# Tuning a minibinder against holo-[acyl-carrier-protein] synthase

The target was bacterial holo-[acyl-carrier-protein] synthase, the enzyme that attaches the phosphopantetheine arm to acyl carrier protein.

Target sequence: MILGAGIDIVEISRMERALQRQGERLRRRLFTPRERRACAGRRREAAGLALRFAAKEAGMKAVGTGWGQGVRWHDFETLETPEGLRLEVAGRALELMRAGGFGRAWLATSLTRTHALAQVVLEAAAERAAEA

The site was a face of its β-sheet, along with the N-terminus and a neighboring helix. The binder was a 90-residue minibinder.

Starting sequence: MYKTKYFDEDDNELSLNTDLSSLYKEGKIIKIWTGTGDFQYIAEIEVVPKNITPLSSPKPSIEENVTVTDAKTGEVLVEDELLILRPNKN

Every structure, gain, loss and tie below was computed, not measured. Each step mutated the best design so far, the incumbent, and was compared with it.

## Step 1

Y to E at position 41 with N to D at position 88 left predicted binding about unchanged, so the starting design stayed. Strand residue Y41 had hydrogen-bonded to target D8, K61 and the backbone of I7 and I9, whereas E41 only grazed target R14. In a loop, D88 kept its backbone pairing with target A105 but dropped the bond to target L87. The contacts did not explain why such losses cost so little.

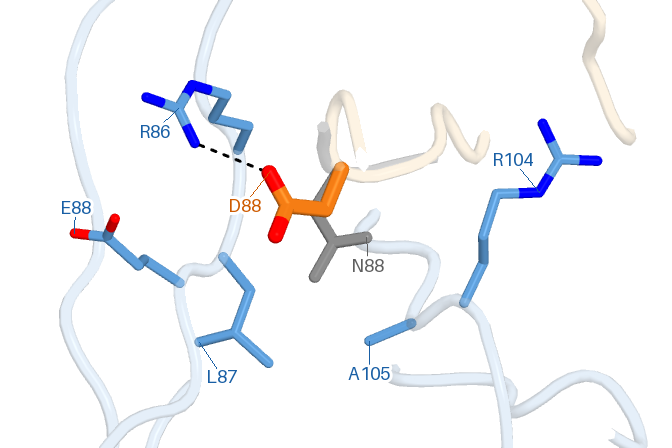
N to D at position 88 near target L87 and A105, with the old side chain gray, the new one orange and target residues blue. Throughout, dashed lines are the polar contacts of just the one model drawn; the text goes by what most predictions agree on, which may be fewer bonds.

## Step 2

Against the incumbent, Y to A at position 6 with L to K at position 77 likely lost heavily on binding. Strand residue Y6 had packed against target A5 and bonded to its backbone, while loop residue L77 had rested on target I9 and H115. Neither replacement held a steady contact. Alanine lacks the reach, and charged lysine probably suited that greasy spot poorly.

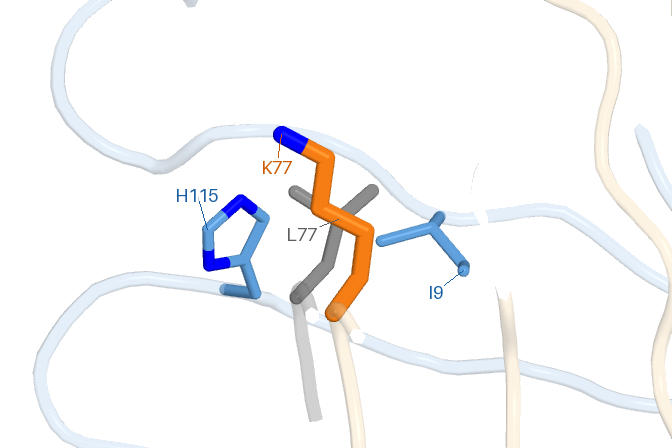
L to K at position 77, with target I9 and H115.

## Step 3

When L to H at position 77 and L to V at position 82 were modeled, the complex was greatly destabilized. The variant had no reliable placement, so its contacts were unknown. Strand residue L82 had only brushed target S110, making the polar histidine near target I9 the more natural suspect.

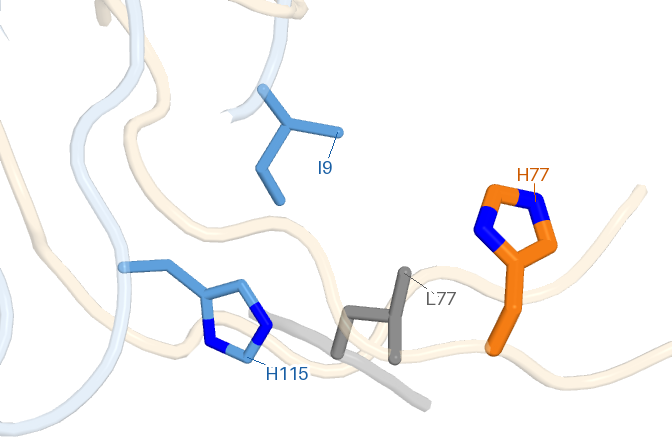
L to H at position 77, laid onto the earlier pose beside target I9 and H115.

## Step 4

G to I at position 35 with R to K at position 86 likely left complex formation about the same, and neither was kept. Strand residue 35 lost its backbone bond to target K61, though binder T36 picked one up, perhaps compensating. K86, on the binder's last strand, preserved the backbone pairing with target L107 and added a bond to the backbone of target E83.

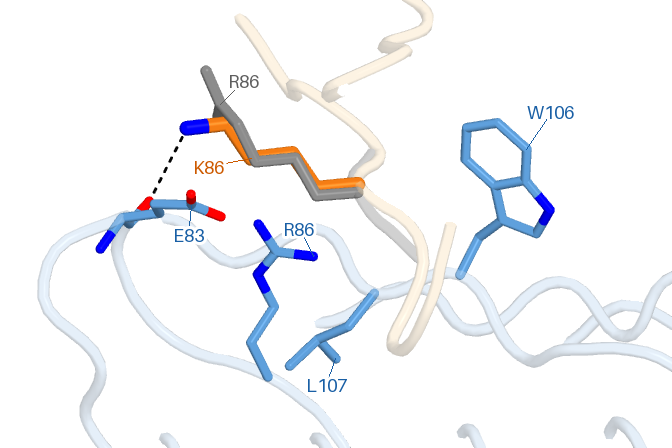
R to K at binder position 86, with target E83, R86, W106 and L107.

## Step 5

Under G to F at position 35 and L to A at position 77, predicted binding was worse. F35 retained the backbone bond to target K61. A77 still touched target H115 but no longer reached I9. That lost hydrophobic packing may have outweighed a new salt bridge between binder K59 and target E83.

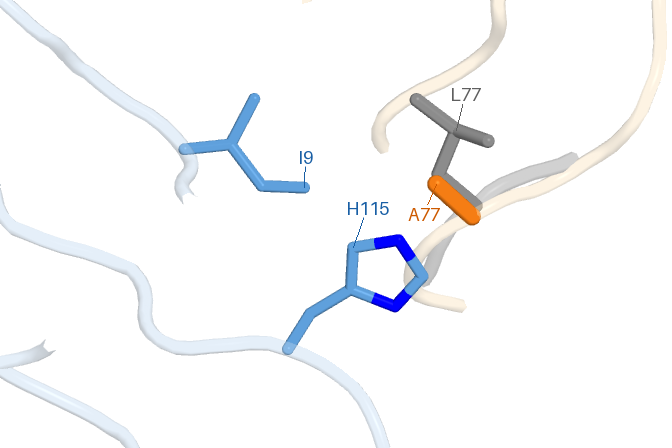
L to A at position 77, with target I9 and H115.

## Step 6

T to Q at position 18 with N to D at position 88 strengthened predicted binding, and this design became the incumbent. Loop position 18 had no steady target contact before or after. D88 kept the hydrogen bonds and packing with target A105 but lost the bond to L87. Its negative charge may have suited the nearby target R104, although no salt bridge appeared and neither mutation was tested alone.

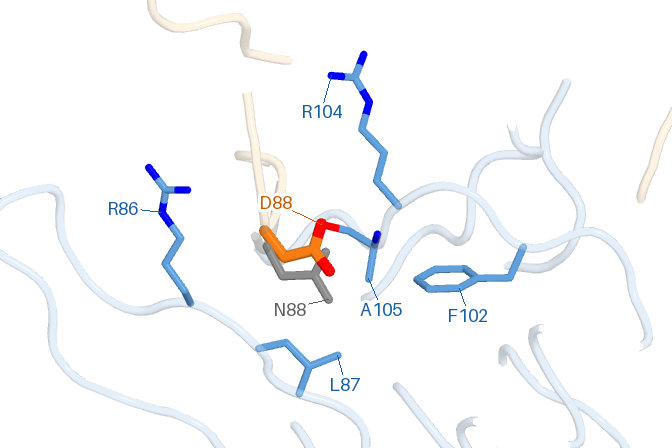
N to D at position 88, with target R86, L87, R104 and A105.

## Step 7

Against the new incumbent, L to W at position 16 with F to E at position 39 likely lost on binding. Loop residue L16 had packed against target G4, while the bulkier W16 only skimmed I2 through G4. Strand residue F39, which in this model lay against target V10, M15, A18 and F53, gave way to a glutamate salt-bridged to target R14. The ion pair probably could not repay the lost nonpolar burial.

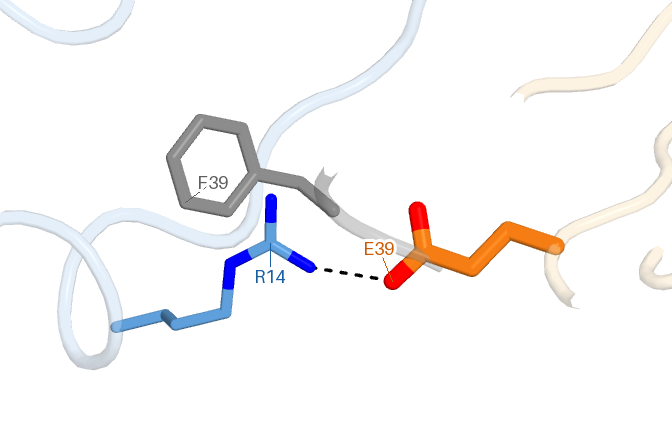
F to E at position 39 beside target R14, with the old binder laid onto the new pose.

## Step 8

When G to Q at position 35 and R to F at position 86 were modeled, the complex was strongly destabilized. Q35 kept the backbone bond to target K61, but F86 traded backbone pairing with target L107 for packing on W106. The binder shifted, and its Y6, L20 and L55 lost their packing. Disrupted strand pairing was a plausible cause.

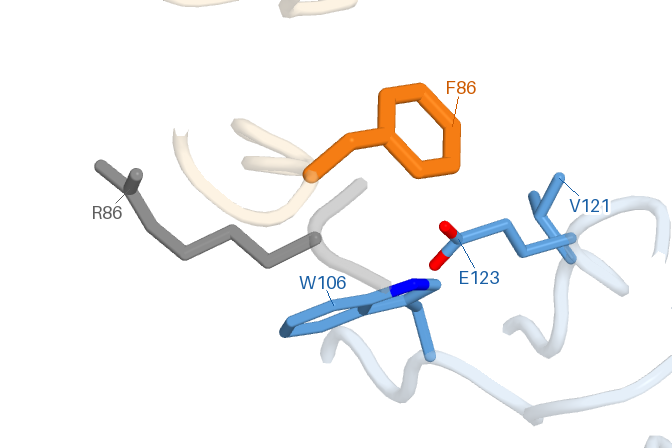
R to F at position 86 near target W106, V121 and E123, with the old binder laid onto the new pose.

## Step 9

V to P at position 68 with E to D at position 81 likely disfavored complex formation by a wide margin. No trustworthy pose emerged. Both sat in strands, V68 against target I9 and E81 hydrogen-bonded to target S110. Proline lacks the backbone NH that sheets use, and aspartate has less reach than glutamate, so either could have been responsible.

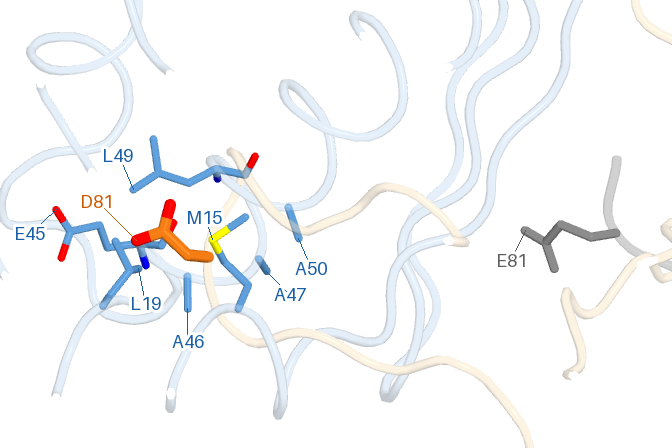
E to D at position 81, laid onto the earlier pose, with target residues including M15, L19 and E45.

## Step 10

Under N to M at position 17 and L to V at position 20, predicted binding was essentially unaffected, and the incumbent stayed. Within this binder loop, M17 spread over target I2, L3 and G4, where asparagine had touched only L3. The shorter V20 lost its hold on target I2. The gain and loss may simply have canceled.

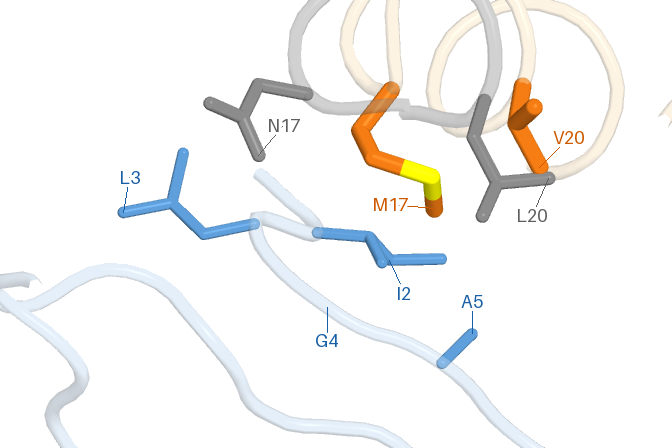
N to M at position 17 and L to V at position 20, with target I2, L3, G4 and A5.

## Step 11

Y to F at position 2 with R to K at position 86 strengthened predicted binding, and both were carried forward. Loop position 2 made no steady target contact either way, and K86 paired with the backbone of target L107 just as arginine had.

The gains lay elsewhere: binder Q18 paired with the backbone of target I2, D19 bonded to the backbone of target M1, and L20 packed against target W106. Binder S21 and Y24 meanwhile let go of target I2. The benefit may have come indirectly from this resettled loop, with neither mutation earning sole credit.

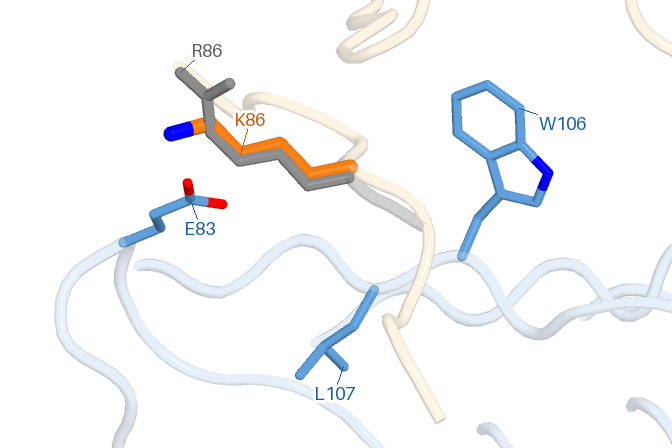
R to K at position 86, with target E83, W106 and L107.

## Step 12

Against this incumbent, N to A at position 17 with E to D at position 64 likely lost badly on binding. Position 17 went from grazing target M1 to packing on L3, and strand residue D64 kept the hydrogen bond to target Q119. However, the new contacts of binder Q18, D19 and L20 vanished, suggesting that the loop arrangement was easily upset.

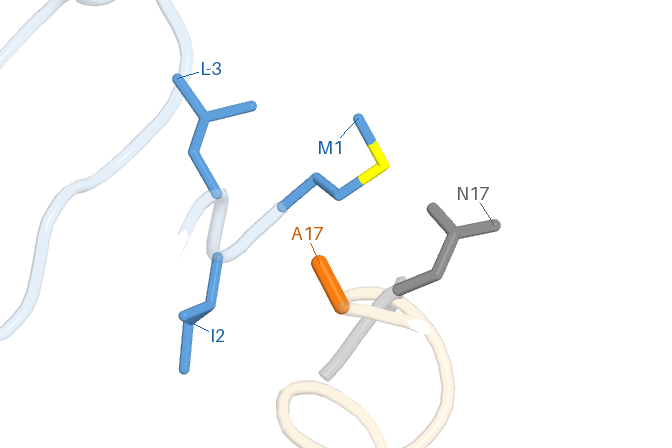
N to A at position 17, with target M1, I2 and L3.

## Step 13

When I to F at position 32 and E to Q at position 64 were modeled, the complex was destabilized. Strand residue F32 extended its packing from target I7 to A5 and G6, and Q64 still bonded to target Q119. Yet binder L20 and Y24 came away from target V121. The larger ring may have crowded them out.

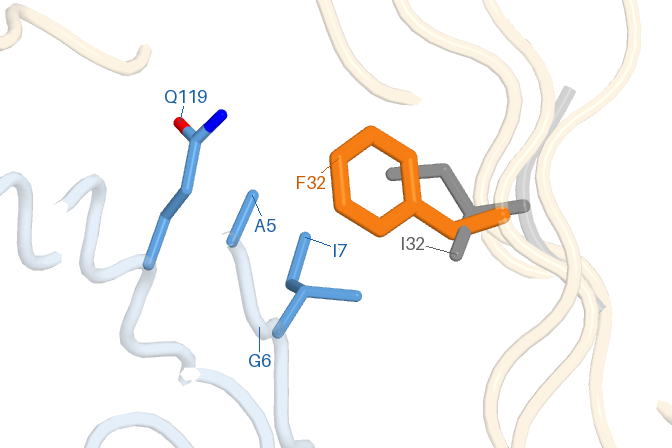
I to F at position 32, with target A5, G6, I7 and Q119.

## Step 14

G to I at position 35 with Y to E at position 41 likely disfavored complex formation severely. I35 lost the backbone bond to target K61, and E41 gave up all of tyrosine's contacts with target D8, I9 and K61. The binder shifted, losing the contacts of its residues 18 to 20. Each mutation had appeared in a tie on the starting design, so removing both links to K61 together may have been too much.

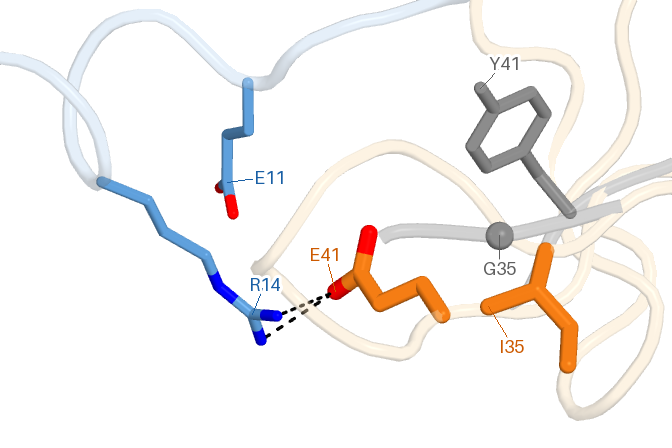
Y to E at position 41 and G to I at position 35, with target E11 and R14 and the old binder laid onto the new pose.

## Step 15

Under L to A at position 23 and L to F at position 77, predicted binding was far worse. The variant could not be placed with confidence. These loop leucines had packed against target I2 and I9, respectively. Alanine may have left a gap, and phenylalanine, though hydrophobic, may have fitted poorly.

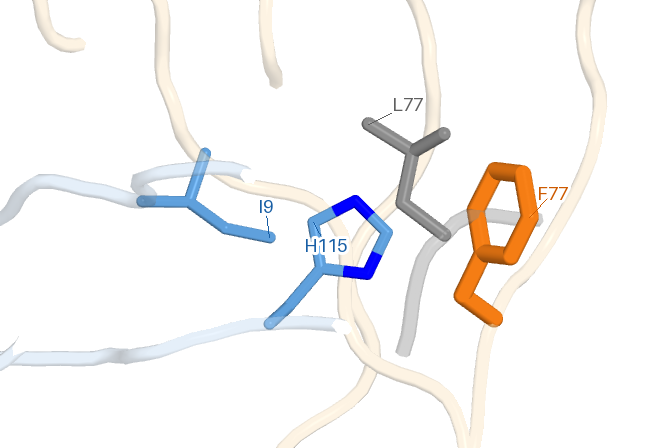
L to F at position 77, laid onto the earlier pose beside target I9 and H115.

## Step 16

L to Y at position 16 with E to V at position 81 sharply weakened predicted binding. Position 16 moved from target A5 to G4. V81 packed against target L117, but gave up glutamate's hydrogen bond to S110 and its contact with T112. The contacts of binder residues 18 to 20 disappeared too, so the damage probably had several sources.

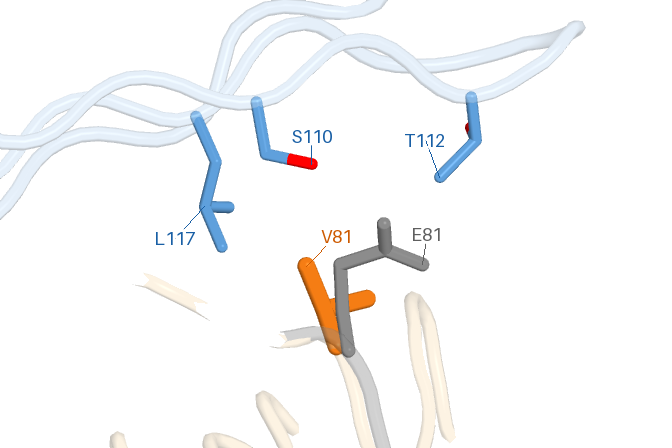
E to V at position 81, with target S110, T112 and L117.

## Step 17

Against the incumbent, Y to F at position 24 with I to V at position 84 likely lost on binding. Loop residue F24 stayed on target V121 and reached I2, but without a hydroxyl it could not bond to Q119. Strand position 84 only brushed target L107 and A108 either way. Binder residues 18 to 20 again lost contacts, so the hydroxyl may have helped position that loop.

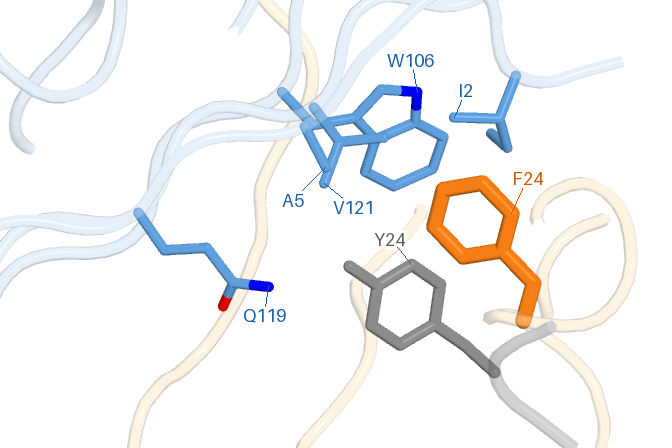
Y to F at position 24, with target I2, W106, Q119 and V121.

## What this target wants

The best design came from step 11 and carried Y to F at position 2, T to Q at position 18, R to K at position 86 and N to D at position 88. It was predicted to bind far better than the start, with a confidently modeled interface.

Final sequence: MFKTKYFDEDDNELSLNQDLSSLYKEGKIIKIWTGTGDFQYIAEIEVVPKNITPLSSPKPSIEENVTVTDAKTGEVLVEDELLILKPDKN

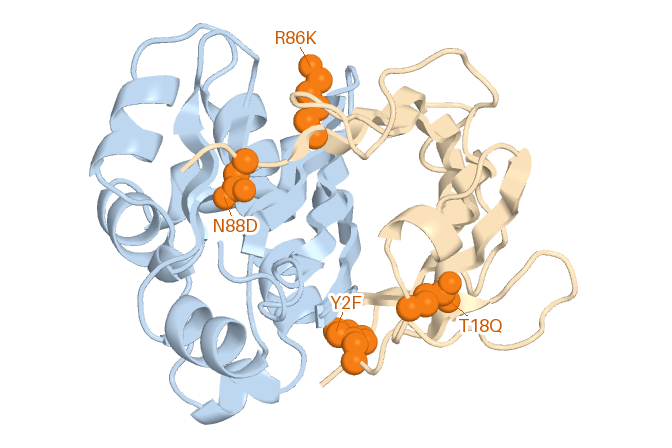
The final complex, with the target pale blue, the binder pale orange and side chains differing from the start as orange spheres.

Since mutations came in pairs, single-position preferences remain inferences. The predictions favored a binder strand running along target A105 to S110, with K86 and D88 supplying backbone pairing and E81 bonding to S110. The leucines at binder positions 83 and 85, never varied, packed against the target's sheet.

Around target I7 and I9, the models favored nonpolar side chains of moderate size, namely binder I32, V68 and L77, alongside aromatic F39. Every variant replacing L77 lost. Binder G35 and Y41 engaged target K61, while Y24 and E64 offered polar partners to target Q119. At the target's N-terminus, the favored arrangement had binder Q18 and D19 bonded to its backbone, flanked by leucines at 16, 20 and 23.

The predictions argued against trading hydrophobic packing for charge, adding aromatic bulk at binder positions 16, 32, 77 or 86, putting proline in a strand, and removing both the G35 and Y41 links to target K61 at once.